# A nanobody against a cupin domain from Alistipes

The surface this nanobody covers, on a cupin type-2 domain-containing protein from Alistipes sp., includes a positively charged N-terminal segment, strands bearing aromatic and acidic side chains, and neighbouring loops. All structures and outcomes here are model predictions, and experiments might show otherwise.

Target sequence: MERTKAYKYLALASGFRNAKAEPFEVTVEPNDQPIHLNTHPDQEFNLVLVGSLQLQIAGNDIILNEGDSIYFDASKPHGMKALNNKNVKFLAIII

Starting nanobody: QVQLQESGGGLVQAGDSLRLSCAASGRPISHYTVGWFRQAPGKEREFVAASGRGTYYADSVKGRFTISRNNAKNTVYLQMNSLKPEDTAVYYCVARRYLPGVDPGDPDDYFYWGQGTQVTVSS

Modelled complex:
């Protein structure tokens, strides 16, 4: 099986017992691949820490710069890409 | 955090079948990718199978092992058929939330691990 990892996740609270919200620091590197769409039965909050993020969600194309945030229904097709040929880093909270 | 408890390990002969169970608590597994890694003595952890948005198997177990889940019982199963001595290992149940852009075979993408259950296959 060949690895197809596109994002790097760091769990920020994996030791908290029975957490309902799971926070991650996510790093996305620039690449030439089309945005890969995904779904999961969750809500998601993102806050951009460094760089700029392109979010495709439910057919919409949204650009988030440092300090921008979004809360969305992750059961809709969504995917992310780093912009400006730079890494983007954001807080993701999955609920 | 989700808590995971494996059961069903043991000593069997080559060619036998064994079913492992992973009982989850604390959180419903309907929000999680749940799977199995194994570790033989002196070897690195090896991906076995995962049930999430899709179902994934390591090449070494395809056709012999089947992963399944019962969300109502909050439990994941690994049916292991045609067992071989090289399947001998500690089997760990693992879990993560559904996350885009991850490799189902990368242990660093699983943040919750059970204690492990020993499977020994004698020749």
């Amino acid at each position: 099986m060949e690895r197809t990892k596109a994002y790097k996740y760091l769990a920020l609270a994996s030791g908290f017992r029975n957490a309902k919200a799971e926070p991650f620091e996510v790093t996305v590197e620039p690449n030439d691949q089309p945005i890969h769409l995904n779904t999961h039965p969750d809500q998601e909050f993102n806050l951009v820490l460094v760089g700029s993020l392109q979010l495709q969600i439910a057919g919409n194309d949204i650009i988030l710069n440092e300090g921008d945030s979004i809360y969305f229904d992750a059961s809709k097709p969504h995917g992310m890409k780093a912009l400006n040929n730079k890494n983007v880093k954001f807080l993701a909270i999955i609920i | 955090q989700v808590q995971l408890q494996e059961s069903g390990g043991g000593l069997v002969q080559a060619g036998d079948s064994l079913r492992l169970s992973c009982a989850a608590s604390g959180r419903p597994i309907s929000h999680y990718t749940v799977g199995w890694f194994r570790q033989a003595p002196g070897k690195e952890r090896e991906f076995v199978a995962a049930s999430g948005r899709g179902t994934y198997y390591a090449d070494s177990v395809k056709g012999r092992f089947t992963i399944s889940r019962n969300n109502a019982k909050n439990t994941v199963y690994l049916q292991m058929n045609s067992l071989k001595p090289e399947d001998t290992a500690v089997y760990y149940c693992v879990a993560r939330r559904y996350l885009p852009g991850v490799d189902p075979g990368d242990p660093d993408d699983y943040f919750y691990w059970g204690q492990g259950t020993q499977v020994t296959v004698s020749s």

Residues are numbered sequentially along each chain, not by an antibody scheme. Every substitution is in the nanobody, and each variant is compared with its parent, the best design so far.

## 1. Asp103→Ser

Asp103, in CDR3, only grazes the target's Arg3, Thr4 and Lys5. With serine, the variant ranks about level with the parent, which is kept. Ser103 hydrogen-bonds to target Glu2, apparently exchanging one marginal interaction for another.

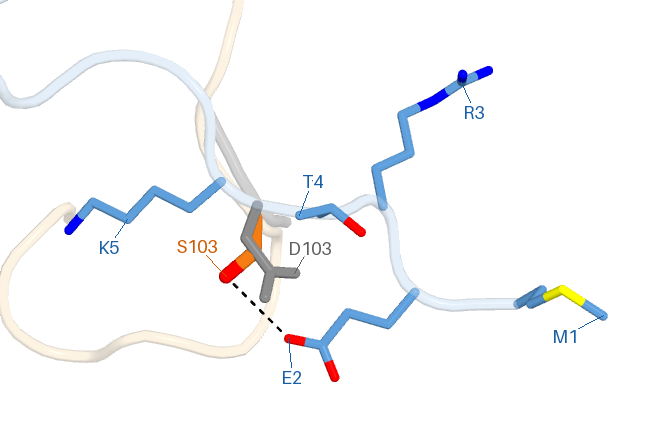
Asp103→Ser near target Glu2 to Lys5, with the old side chain gray, the new one orange and target residues blue. Only one of the repeated predictions is pictured each time, with dashes for its possible hydrogen bonds; some don't hold up in repeat predictions, and the text doesn't count them.

## 2. Phe111→Ser

Phe111 of CDR3 rests against the target's Ala11 and Phe24. The serine variant ranks far worse and is discarded. The model cannot place it reliably, probably because a small polar side chain leaves this hydrophobic patch uncovered.

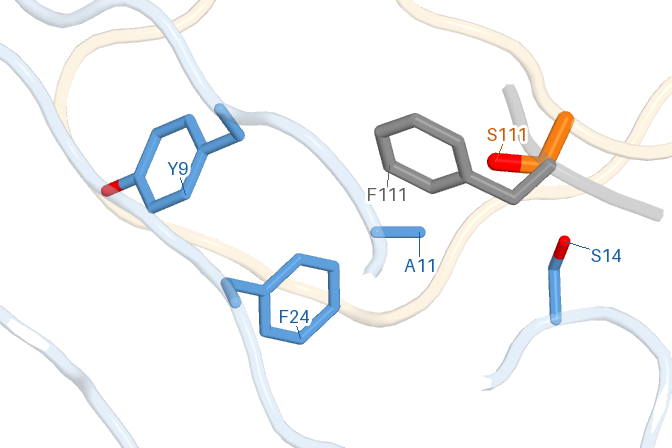
Phe111→Ser beside target Ala11 and Phe24.

## 3. Arg53→Tyr and Val102→Glu

In CDR2, Arg53 hydrogen-bonds to target Thr39, while Val102 in CDR3 lies against target Tyr9. Together the substitutions bring a large predicted loss, so neither is kept. No dependable binding geometry emerges. A charge beside Tyr9 may be costly, but the two effects cannot be separated.

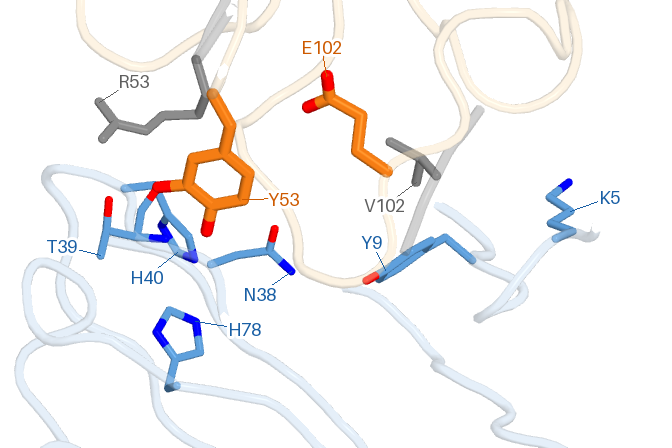
Arg53→Tyr and Val102→Glu with target Tyr9 and Thr39.

## 4. Asp109→Ser

Asp109 in CDR3 forms a salt bridge with target Lys5. Predicted binding is weaker with serine, and the parent stands. The variant's placement is uncertain, but losing the charge that pairs with Lys5 is a plausible cause.

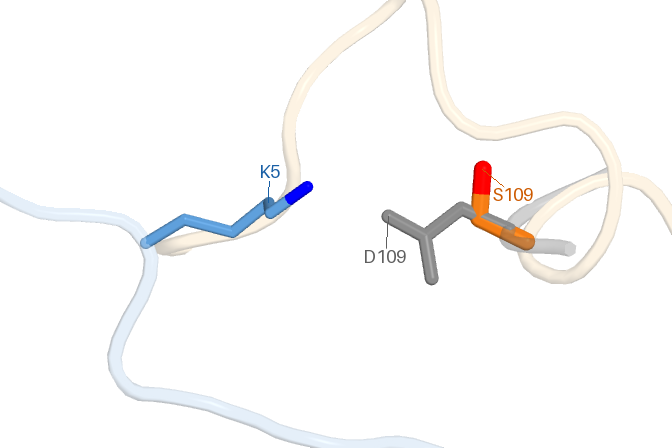
Asp109→Ser beside target Lys5.

## 5. Pro100→Gln

Pro100 of CDR3 touches the target's Tyr7, Asn38 and His40, and its backbone hydrogen-bonds to Tyr9. The modelled interface improves, and this variant becomes the parent. Gln100 gives up His40, keeps the other contacts and adds a hydrogen bond to target His78. Its long polar side chain probably helps by reaching a partner unavailable to proline.

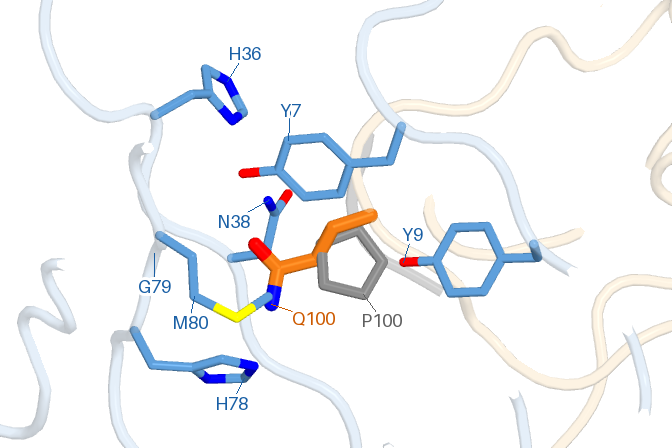
Pro100→Gln among target Tyr7, Tyr9, Asn38 and His78.

## 6. Leu99→Ile

Leu99, also in CDR3, sits against the target's Tyr9 and Phe24. Its isomer is inferior by the score and is set aside. Ile99 touches the same residues, so the contacts do not explain the difference; branching nearer the backbone may fit less comfortably.

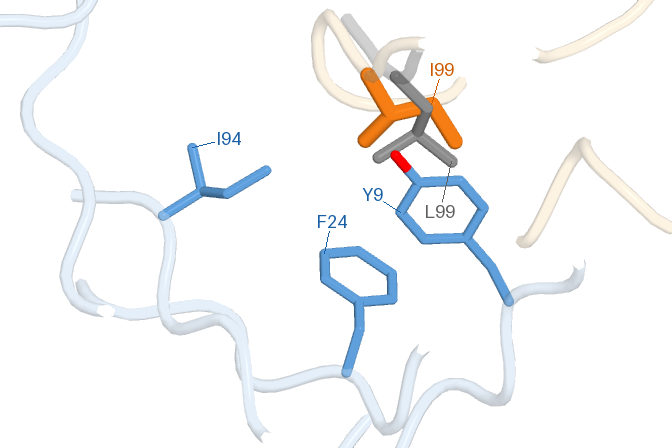
Leu99→Ile near target Tyr9 and Phe24.

## 7. Leu99→Phe and Gly105→Asp

Leu99 contacts target Tyr9 and Phe24, whereas Gly105 in CDR3 has no consistent partner. The variant ranks better, and both substitutions are carried forward. Phe99 extends the hydrophobic contact to target Ile94, and Asp105 forms a salt bridge with target Arg3. Nearby, nanobody Arg97, Val102 and Asp103 gain contacts. Fuller packing and charge pairing could both contribute, and this comparison cannot divide the credit.

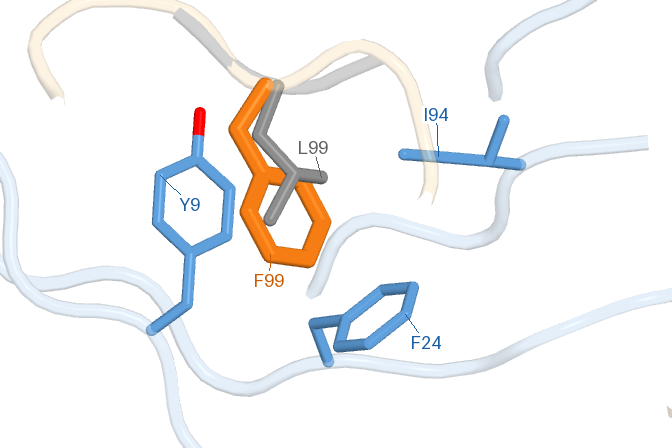
Leu99→Phe with target Tyr9, Phe24 and Ile94.

## 8. Tyr56→Pro

Tyr56 in CDR2 makes no lasting contact with the target. Proline leaves the ranking essentially unchanged, and the parent is retained. Pro56 just brushes target Met1, and nanobody Gln1 loses a backbone hydrogen bond to target Ala19. Position 56 seems peripheral.

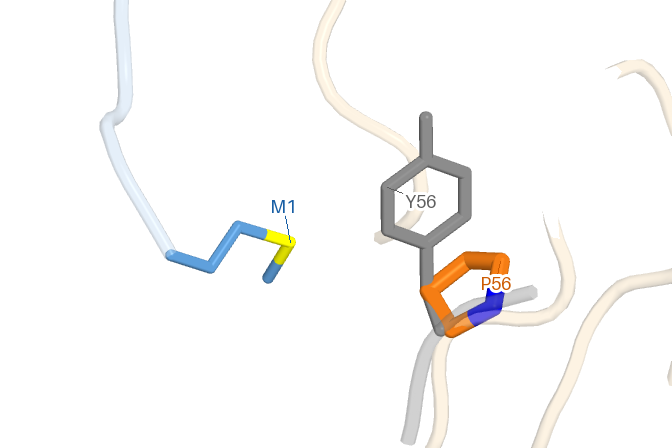
Tyr56→Pro near target Met1.

## 9. His31→Arg and Gly101→Met

His31 in CDR1 hydrogen-bonds to target Asp42 and the Pro41 backbone. Gly101 in CDR3 pairs backbone to backbone with target Ala6 and Tyr7. The combination gives a predicted loss and is dropped.

Arg31 keeps the Pro41 bond and forms a salt bridge with Asp42. Met101 abandons the backbone pairing for target Tyr9, His36 and Asn38, and neighbouring Gln100 leaves Tyr7. A side chain at 101 may displace the loop, although neither substitution is tested alone.

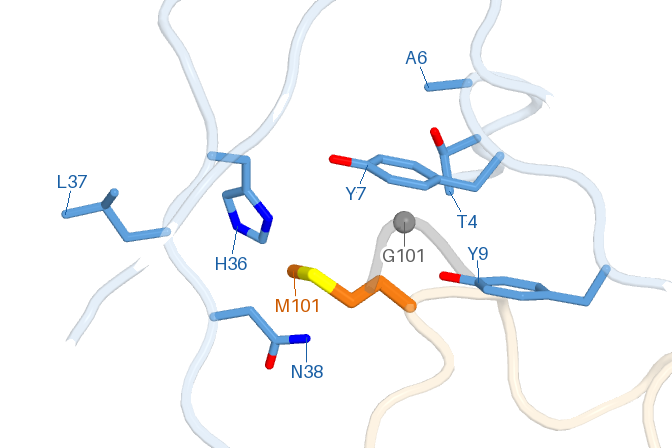
Gly101→Met near target Ala6, Tyr7, Tyr9, His36 and Asn38.

## 10. Asp105→Tyr

The parent's Asp105 pairs with target Arg3. With tyrosine the modelled interface deteriorates, so aspartate stays. Tyr105 leans on target Met1 and Arg3, but the salt bridge disappears, as do hydrogen bonds from nanobody Val102 and Asp103 to target Thr4. Charge appears more useful here than bulk.

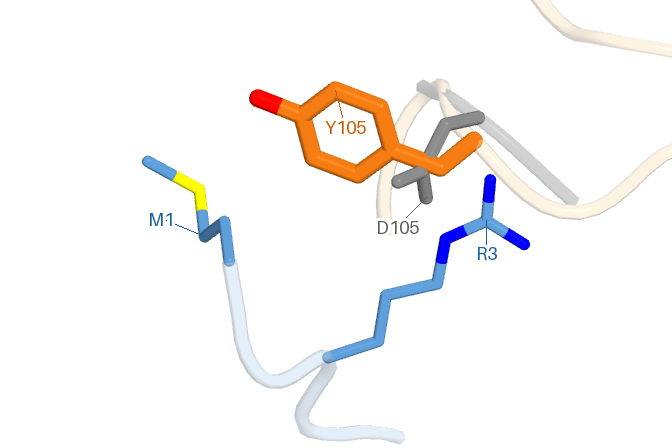
Asp105→Tyr beside target Met1 and Arg3.

## 11. Pro104→Gly

Pro104 of CDR3 lies against target Met1. The glycine variant ranks worse and is not adopted. Gly104 has no stable partner, and contacts shift elsewhere, with nanobody Tyr98 leaving target His40 and Gln100 leaving Tyr7. Proline may help by stiffening the loop as well as by touching Met1.

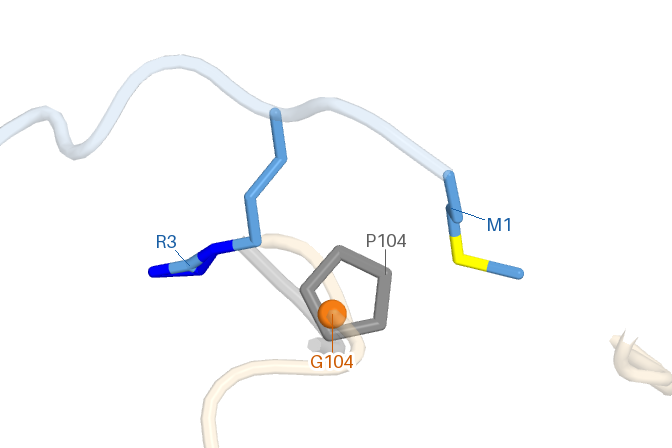
Pro104→Gly near target Met1 and Arg3.

## 12. Ser30→Lys and Asp103→Trp

Ser30 in CDR1 skims target Pro41. In this parent, Asp103 contacts target Arg3 and hydrogen-bonds to Thr4 and the Lys5 backbone. There is no clear predicted gain or loss, and the parent remains. Lys30 stays marginal, while Trp103 lies against Arg3 and Lys5 without those hydrogen bonds. Together with the earlier serine variant, this suggests that position 103 is tolerant.

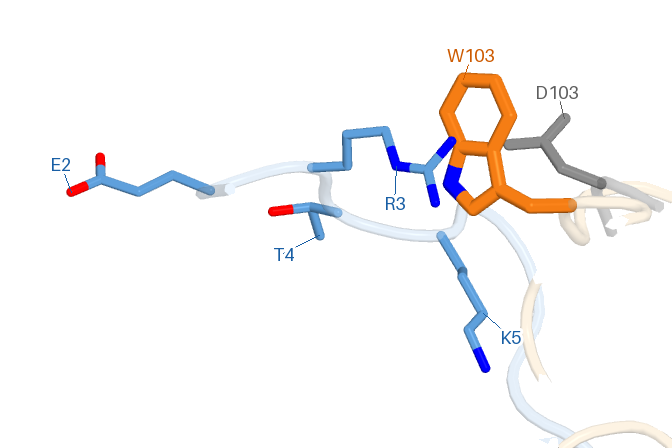
Asp103→Trp beside target Arg3, Thr4 and Lys5.

## 13. Phe99→Tyr

Phe99 nestles against the target's Tyr9, Phe24 and Ile94. Adding a hydroxyl makes predicted binding much weaker, and phenylalanine is kept. Tyr99 retains Tyr9 but trades Phe24 and Ile94 for target His40. In CDR1, His31 and Tyr32 lose their hydrogen bonds to the target. The hydrophobic site probably cannot accommodate the polar group, forcing a wider rearrangement.

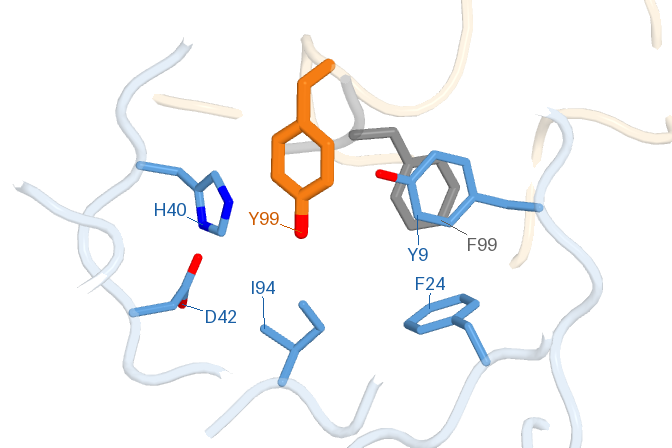
Phe99→Tyr among target Tyr9, Phe24, His40 and Ile94.

## 14. Arg97→Asn

Arg97 in CDR3 forms salt bridges with target Glu22 and Asp42 and lies along Phe24 and Ile94. The asparagine variant is inferior by the score and goes no further. Asn97 only hydrogen-bonds to Glu22, and nanobody Gln100 loses its hold on target Tyr7, Tyr9 and Asn38. A short neutral side chain seems unable to replace arginine's reach and charge.

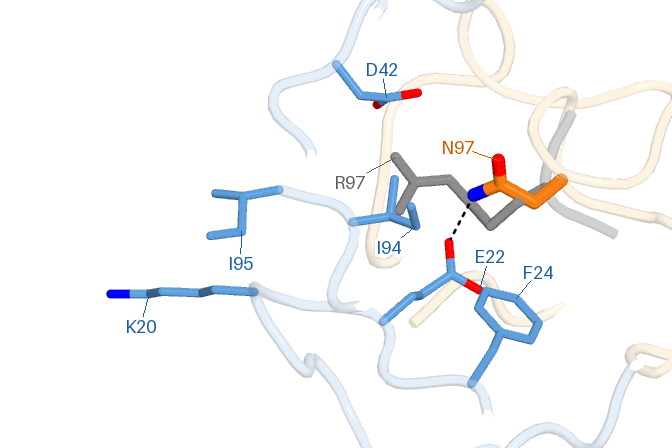
Arg97→Asn with target Glu22, Phe24, Asp42 and Ile94.

## 15. Arg53→Leu

Arg53 of CDR2 now touches and hydrogen-bonds to target Asn38. Leucine yields a predicted gain and enters the parent. Yet Leu53 makes only glancing contact with target Thr39 and His40, so the contacts do not account for the result. Perhaps arginine's hydrogen bond fails to repay the cost of confining a flexible, charged side chain.

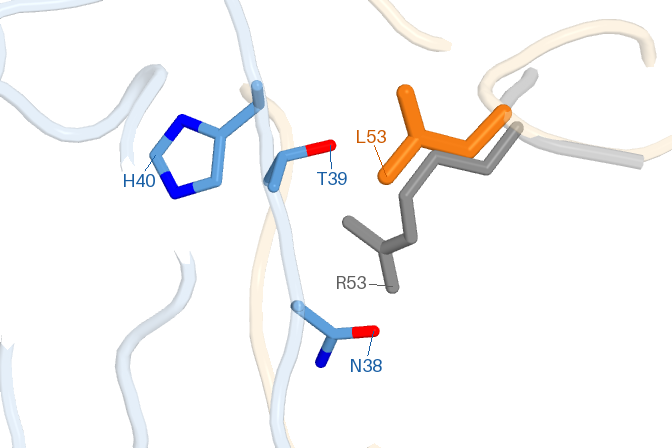
Arg53→Leu near target Asn38, Thr39 and His40.

## 16. Asp106→Gly

Asp106 in CDR3 makes a salt bridge with target Lys5. The glycine variant ranks far worse and is rejected. The model finds no trustworthy arrangement for the complex; loss of the charge pair and a looser loop are both possible causes.

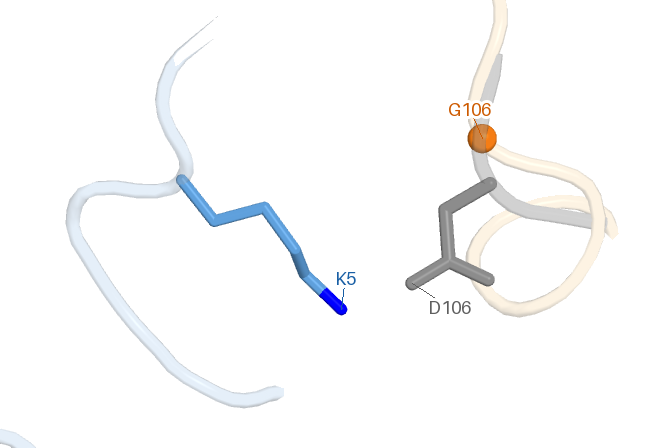
Asp106→Gly beside target Lys5.

## 17. Phe111→Ile

Phe111 here covers the target's Tyr9, Ala11 and Phe24. With isoleucine the modelled interface deteriorates sharply, and the parent is unchanged. As with serine, the binding geometry is uncertain. Hydrophobicity alone appears insufficient, suggesting that the broad, flat ring matters.

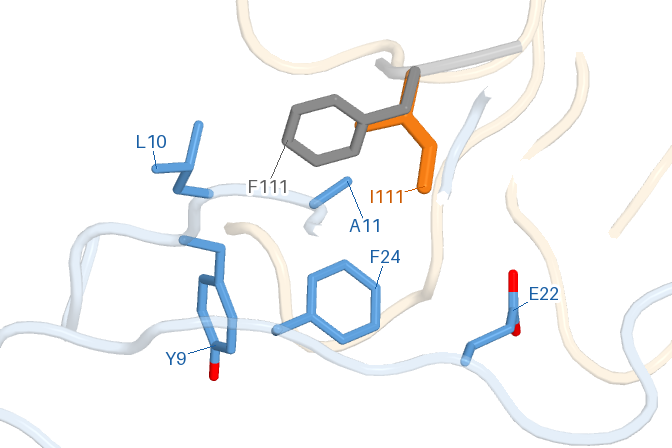
Phe111→Ile with target Tyr9, Ala11 and Phe24.

## 18. Leu53→Glu

Leu53 sits at the fringe of target Thr39 and His40. Predicted binding is weaker with glutamate, so leucine remains. Glu53 scarcely reaches target Asn38 and Thr39, and nanobody Arg97 loses a hydrogen bond to the backbone of target Ile94. Since leucine outranks both arginine and glutamate, this edge may disfavor charge of either sign.

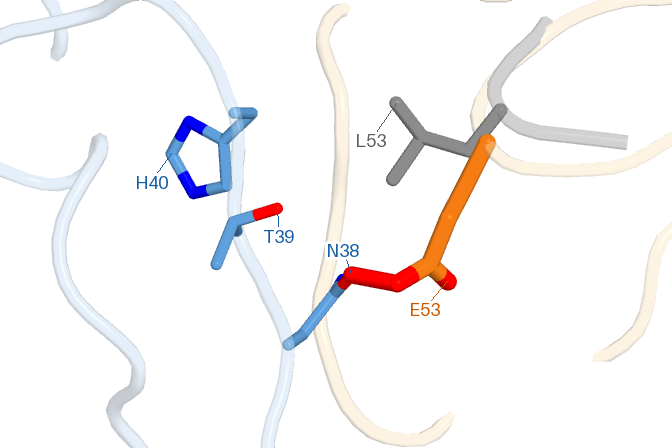
Leu53→Glu near target Asn38, Thr39 and His40.

## The resulting design

The best design overall is variant 15, carrying Arg53→Leu, Leu99→Phe, Pro100→Gln and Gly105→Asp. It is far superior to the starting nanobody by the score, although its predicted interface is only moderately confident.

Final nanobody: QVQLQESGGGLVQAGDSLRLSCAASGRPISHYTVGWFRQAPGKEREFVAASGLGTYYADSVKGRFTISRNNAKNTVYLQMNSLKPEDTAVYYCVARRYFQGVDPDDPDDYFYWGQGTQVTVSS

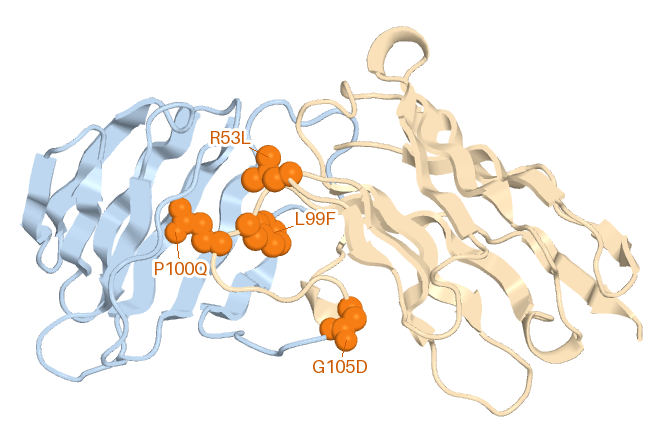
The final complex, with the target pale blue, the nanobody pale orange and side chains that differ from the start as orange spheres.

## What this target wants from a binder

The predictions favor an interface carried mainly by CDR3. Phenylalanines at nanobody positions 99 and 111 cover the hydrophobic patch around target Tyr9 and Phe24. Arg97 pairs with target Glu22 and Asp42, while Gln100 reaches target His78. Aspartates at 105, 106 and 109 complement the target's Arg3 and Lys5. Proline is preferred to glycine at 104, and leucine to charged residues at 53, whereas positions 56 and 103 appear permissive.

The same predictions argue against isoleucine or tyrosine at 99, serine or isoleucine at 111, and removing the charges at 97, 105, 106 or 109. More tentatively, they favor keeping glycine at 101, where the nanobody's backbone pairs with the target's.